Student: The target is a HepT-like domain-containing protein from the Terrabacteria group: MSHDDYRVLAARIRAELEDIERVVDKAERAVRLIHQQPEEDLYVDAAAHNLHDFYSALERLFLQIAKVVDRSVPEGERWHRDLLEQMCLPMSTLRPSVIEANTASQLDEYLRFRHVVRNVYSFHIHPQRVVQLVDAMRPLFQEVAEQLKQFAQLLEQWSGEAERG

The starting binder is a nanobody: QVQLVESGGGLVQAGGSLRLSCVVSGSISRIYLVGWYRQAPGKQRELVAAILDGGDTNYVDSVKGRFTISKDNAKKTVYLQMNSLKPEDTADYFCNLYAFGSPAANVWGQGTQVTVSS

Co-folded model of the target and the binder:
Amino acid sequence: MSHDDYRVLAARIRAELEDIERVVDKAERAVRLIHQQPEEDLYVDAAAHNLHDFYSALERLFLQIAKVVDRSVPEGERWHRDLLEQMCLPMSTLRPSVIEANTASQLDEYLRFRHVVRNVYSFHIHPQRVVQLVDAMRPLFQEVAEQLKQFAQLLEQWSGEAERG
Amino acid sequence: QVQLVESGGGLVQAGGSLRLSCVVSGSISRIYLVGWYRQAPGKQRELVAAILDGGDTNYVDSVKGRFTISKDNAKKTVYLQMNSLKPEDTADYFCNLYAFGSPAANVWGQGTQVTVSS
């Protein structure tokens, strides 16, 4: 275990959150266009793509935390859900929970929706479901971003970089 | 607001013992981590020992078997029992409380000096 690995991970968390906010911005723009032109299905596809990217980017951060900090990455058919659950638990490596259980419960809706989007031929995605998920997306992003920033601060303290506050 | 006050530092001969205390005042979140850190002159501050609210502990390798972190919830106090002290343990020792949730807290004490003479 290297203190430099924690410092790098903290920096990556902070940088990725900026990119994820841009994904949220794009999803919101797509929903505004859906409302303006409700017969146009291309904007529904754009919103769905950004919902997919939202969860995928968070999951990449969770994978790096599991790999670098926990030294234990879930395997098997349910690894996506197991990884999200792992982020809610304090771990034997003495890290606290990365995200709160309520935040993880909300993220689960986006994980399940991503499964639908990944099955390429799902032309049955209901536009109302896409709009509902995008409408809830920014408050959820603000919650998870704050929690990840708090975790990044802990990593920085353990690396000795920002310990004096 | 949360405040931390350390005590128990001082001058001790090599092989001796000291017990540091960190008294926590104010409200804290449900999920927290309390750590003892140290900073020797010219060095970066490093974690020494930590305890989670549930009681799990961890230590840096250089102090394993010599130092013990513990807590007394009734007194809102976290202790660092330091045995078999070595000159290289000489440092300012700081308590840090990290509380995850709403509101978040990340609070340091003012530190207590430990000097181990050969």

Numbering runs sequentially along each chain, without an antibody scheme. Where does the nanobody sit?

Tutor: Across a target loop, around L94 to E100, and the neighboring helix bearing Q150, L154 and Q157. CDR3 spans both, CDR2 meets the loop, and CDR1 and the framework also make contact. All structures and binding outcomes here are computational estimates, and none has been measured.

Student: Predict the consequence of Y98D with F100P for target engagement.

Tutor: Probably far weaker engagement. In CDR3, Y98 packs against target P96, Q150 and L154 and hydrogen-bonds to Q150's backbone, while F100 covers target S97 to E100. The candidate has no reliable placement. Trading these rings for a short acid and a rigid proline likely removes important packing.

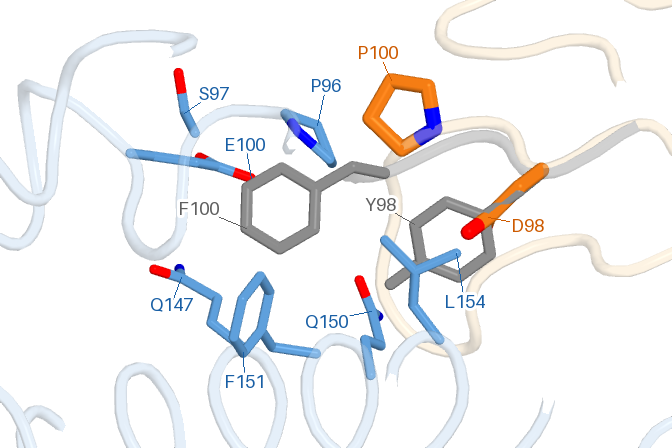
Y98D and F100P overlaid on the earlier pose near target P96, E100 and L154, with old side chains gray, new ones orange and target residues blue. Here and below, any dashes link polar atoms that lie close in one sampled model; a bond that most other predictions lack is treated as absent in the text.

Student: Briefly: G101E plus N106I and binding?

Tutor: Predicted to impair it severely. CDR3's G101 grazes target E100, and N106 hydrogen-bonds to target Q157. No convincing complex forms. Glutamate may repel E100, and isoleucine's side chain cannot hydrogen-bond, so either could be responsible.

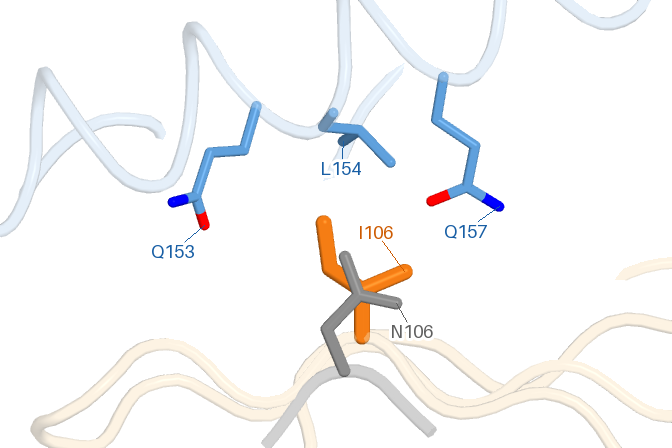
N106I beside target Q153, L154 and Q157.

Student: Is G101I alone harmful or helpful to the complex?

Tutor: Very harmful, by prediction. Glycine's light touch on target E100 gives way to an uncertain pose. A branched, greasy side chain may suit this polar spot poorly.

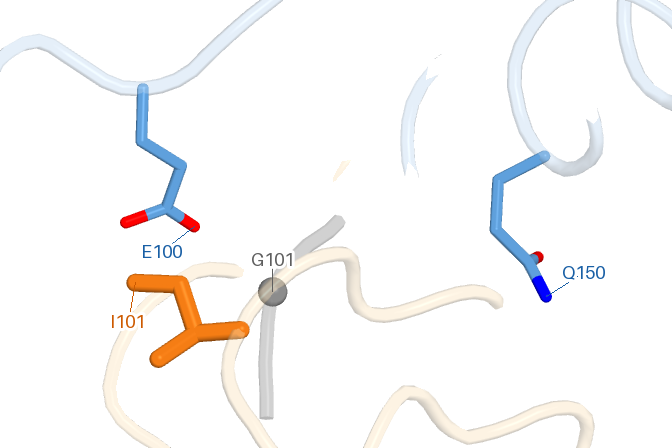
G101I near target E100 and Q150.

Student: Tell me whether the Y59T variant gains or loses affinity.

Tutor: It gains predicted affinity and becomes the working design. Neither tyrosine nor threonine at this CDR2 position steadily touches the target, so contacts don't explain the gain.

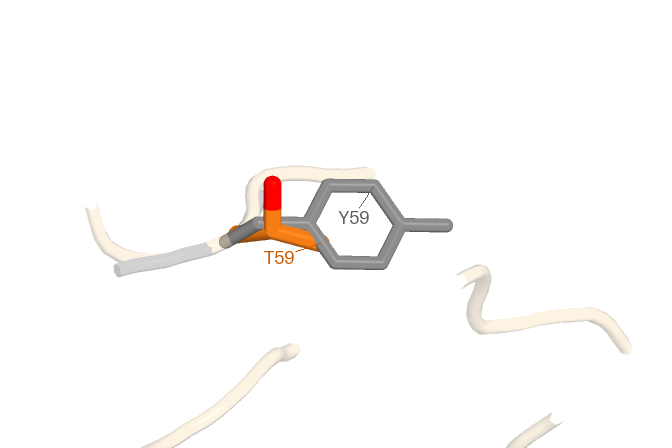
Y59T, with no target residue close enough to draw.

Student: Y98L with F100Y: keep or toss, binding-wise?

Tutor: Toss; computed binding worsens sharply, with no dependable pose. Y98 in the working design hydrogen-bonds to the backbone of target Q150 and F151, which leucine's side chain cannot do. Tyrosine also adds a hydroxyl where F100 fits against the target loop. Their effects can't be separated.

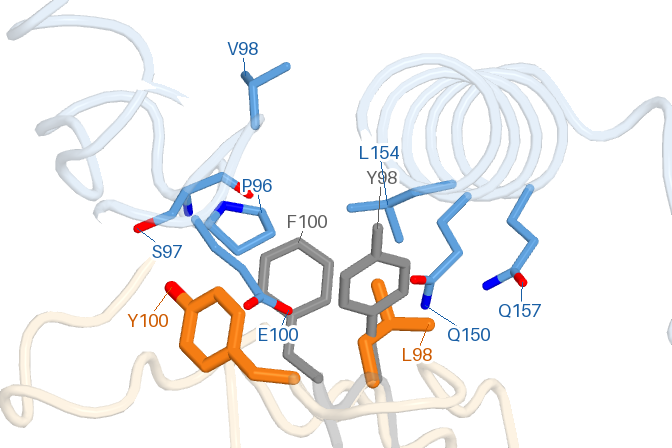
Y98L and F100Y overlaid on the earlier pose near target P96, V98, Q150 and L154.

Student: Explain what N96S with Y98V does to binding.

Tutor: It is expected to impair binding greatly, leaving the placement unresolved. CDR3's N96 hydrogen-bonds to target Q157, and serine may be too short to reach. Valine lacks both Y98's ring and its hydroxyl.

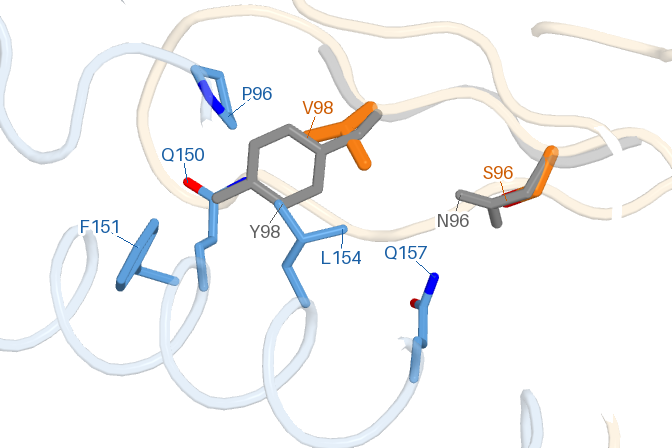
N96S and Y98V overlaid on the earlier pose near target P96, L154 and Q157.

Student: Predict the consequence of L52F with S102R.

Tutor: Probably stronger engagement, so both enter the working design. In CDR2, L52 touches only target L94, whereas phenylalanine spreads across T93, L94 and R95. Binder N58 trades packing on L94 for a hydrogen bond to T93's backbone, and binder D56 gains one to target S92. CDR3's position 102, previously without steady contact, now brushes target E100 and E143. Broader packing and complementary charge could both contribute.

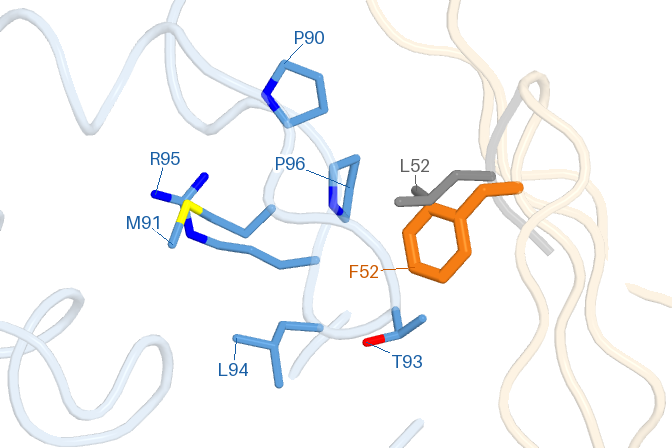
L52F beside target T93, L94 and R95.

Student: Briefly: F100W plus N106R and binding?

Tutor: A steep predicted decline, without a trustworthy pose. Tryptophan may be too large for F100's seat on target S97 to E100, and long arginine may miss N106's hydrogen bond to target Q157.

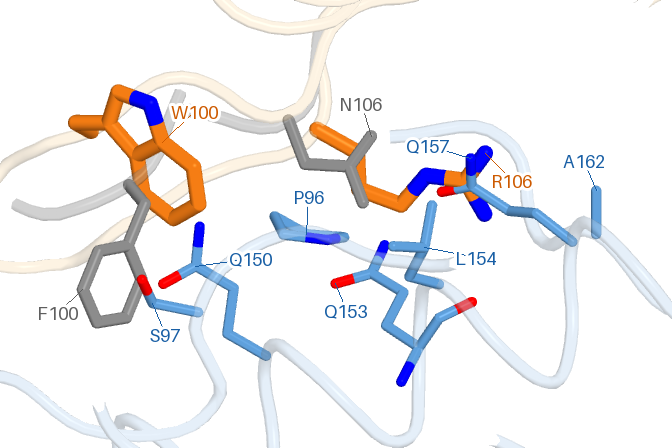
F100W and N106R overlaid on the earlier pose near target S97, Q150 and Q157.

Student: Is N58D harmful or helpful?

Tutor: Very harmful in the model, which no longer settles on a complex. N58 hydrogen-bonds to target T93's backbone. Aspartate is similar in size but charged and unable to donate a side-chain hydrogen bond, suggesting that the neutral amide matters.

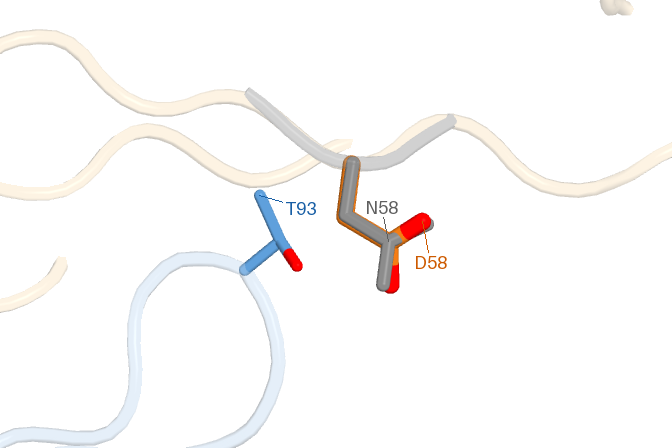
N58D overlaid on the earlier pose beside target T93.

Student: Does the G101R variant gain or lose affinity?

Tutor: Neither; predicted affinity is about the same, so glycine stays. Arginine packs against target E100 and Q147, forms a salt bridge with E100 and hydrogen-bonds to target Q150, but binder Y98 loses its bond to F151's backbone. These changes may offset each other. Since arginine fits, bulk alone seems unlikely to explain isoleucine's result.

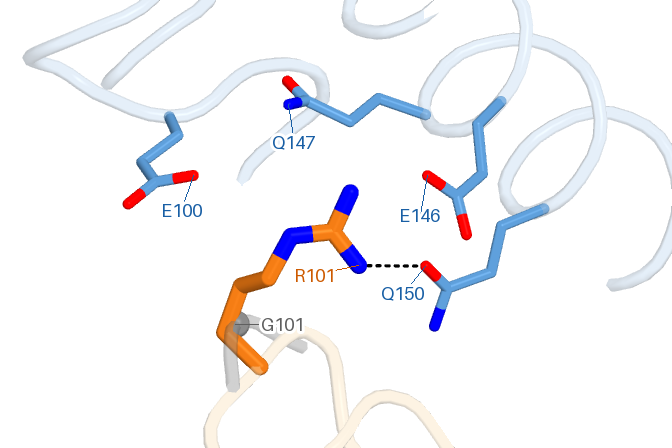
G101R near target E100, Q147 and Q150.

Student: D56G: keep or toss?

Tutor: Toss; expected binding drops heavily and the pose becomes uncertain. Glycine removes the side chain that hydrogen-bonds to target S92 and may also loosen CDR2.

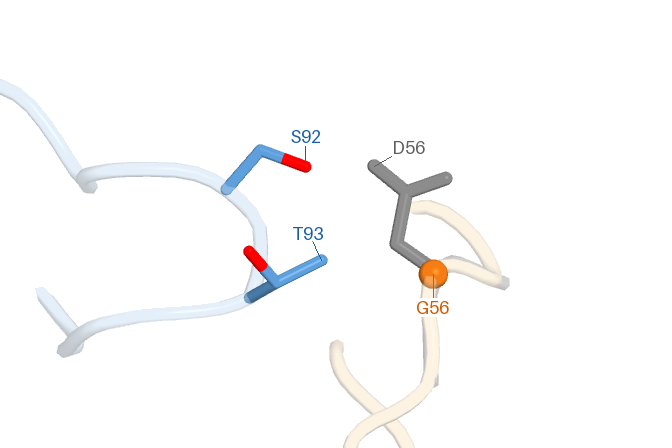
D56G overlaid on the earlier pose near target S92 and T93.

Student: Explain what L33V with Y98N does to binding.

Tutor: It greatly weakens modelled binding, with no credible placement. CDR1's L33 packs against target P96, L154 and W158, and Y98 shares P96 and L154. Shrinking both may leave this hydrophobic patch underfilled, and asparagine probably cannot reach tyrosine's backbone partners.

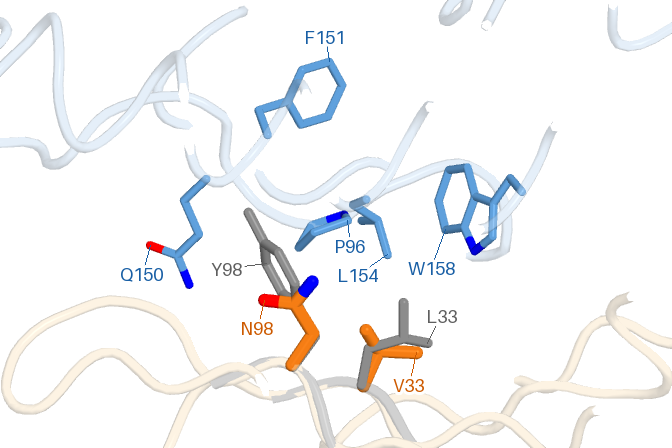
L33V and Y98N overlaid on the earlier pose near target P96, L154 and W158.

Student: What do you predict for A104P with N106D?

Tutor: Probably much weaker engagement, and no clear pose emerges. A104 only skims target Q150, but proline could distort CDR3. Aspartate puts a charge where N106's amide hydrogen-bonds to target Q157.

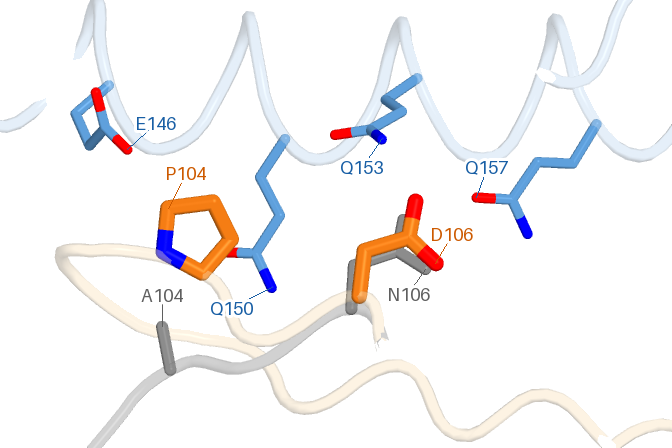
A104P and N106D overlaid on the earlier pose near target Q150 and Q157.

Student: Briefly: L33V plus A104G and binding?

Tutor: Predicted to improve it, so both join the working design. Valine keeps target P96 and W158 but releases L154, and glycine, like alanine, just brushes target Q150. Binder I31 now packs against target P96, and binder R102 against target E100. The smaller residues may let the loops settle closer, though neither can be credited alone. With valine tolerated here, Y98N is the likelier cause of that earlier loss.

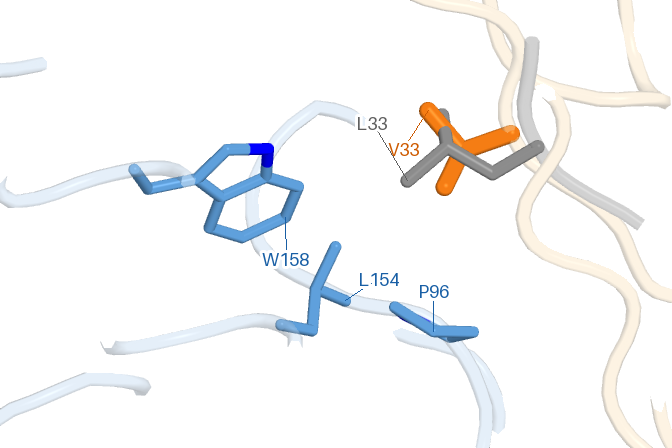
L33V near target P96, L154 and W158.

Student: Is F52L with R102Y harmful or helpful?

Tutor: Very harmful, as computed, with no secure pose. F52 covers target T93 to R95, while R102 by now has a salt bridge and a backbone hydrogen bond to target E100. Leucine offers less surface, and tyrosine has no positive charge. Earlier designs dock with L52, which hints that R102Y contributes.

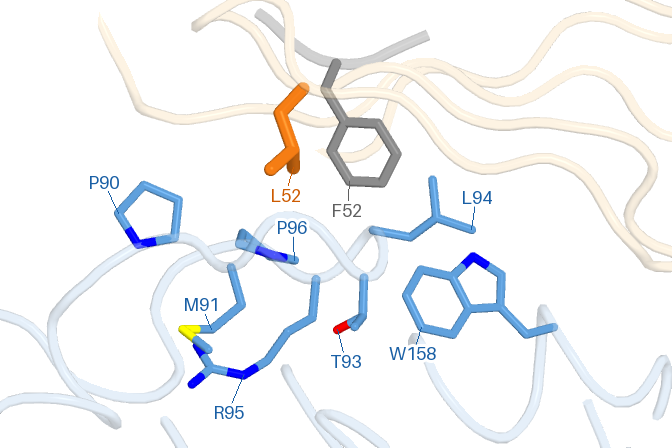
F52L beside target T93, L94 and R95.

Student: Which design is best overall?

Tutor: The one carrying L33V, L52F, Y59T, S102R and A104G. It is predicted to bind far better than the start, with moderate confidence in its interface: QVQLVESGGGLVQAGGSLRLSCVVSGSISRIYVVGWYRQAPGKQRELVAAIFDGGDTNTVDSVKGRFTISKDNAKKTVYLQMNSLKPEDTADYFCNLYAFGRPGANVWGQGTQVTVSS

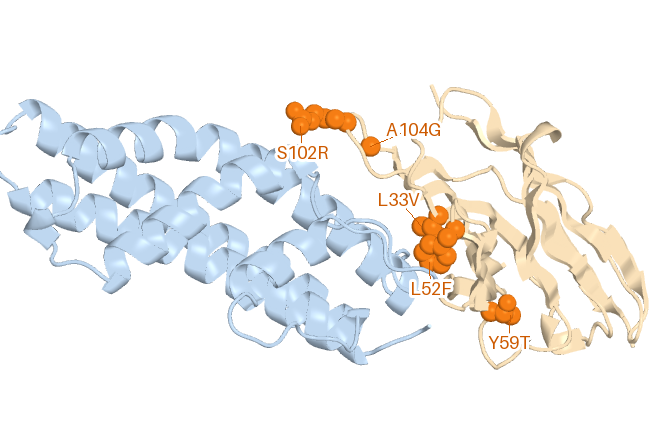
The final complex, with the target pale blue, the binder pale orange and side chains that differ from the start as orange spheres.

Student: What does this target want from a binder?

Tutor: The predictions favor aromatic packing surrounded by well-placed polar groups. Binder Y98 bridges target P96 and L154 while hydrogen-bonding to the helix backbone, and F100 covers target S97 to E100. Every candidate replacing either fares badly, though always with a second substitution present. Hydrophobic I31 and V33 add to the packing on target P96.

Along target S92 to R95, the predictions favor a ring at binder position 52, aspartate at 56 and a neutral amide at 58. Target Q157 pairs with the amides of binder N96 and N106, and target E100 with positively charged R102. Small residues suit binder positions 101 and 104, and threonine is favored at 59 for reasons the contacts don't reveal.

The clearest substitutions to avoid are G101I, N58D and D56G, each predicted to be very damaging alone. Extra contacts are no guarantee either, since G101R adds them without any predicted gain.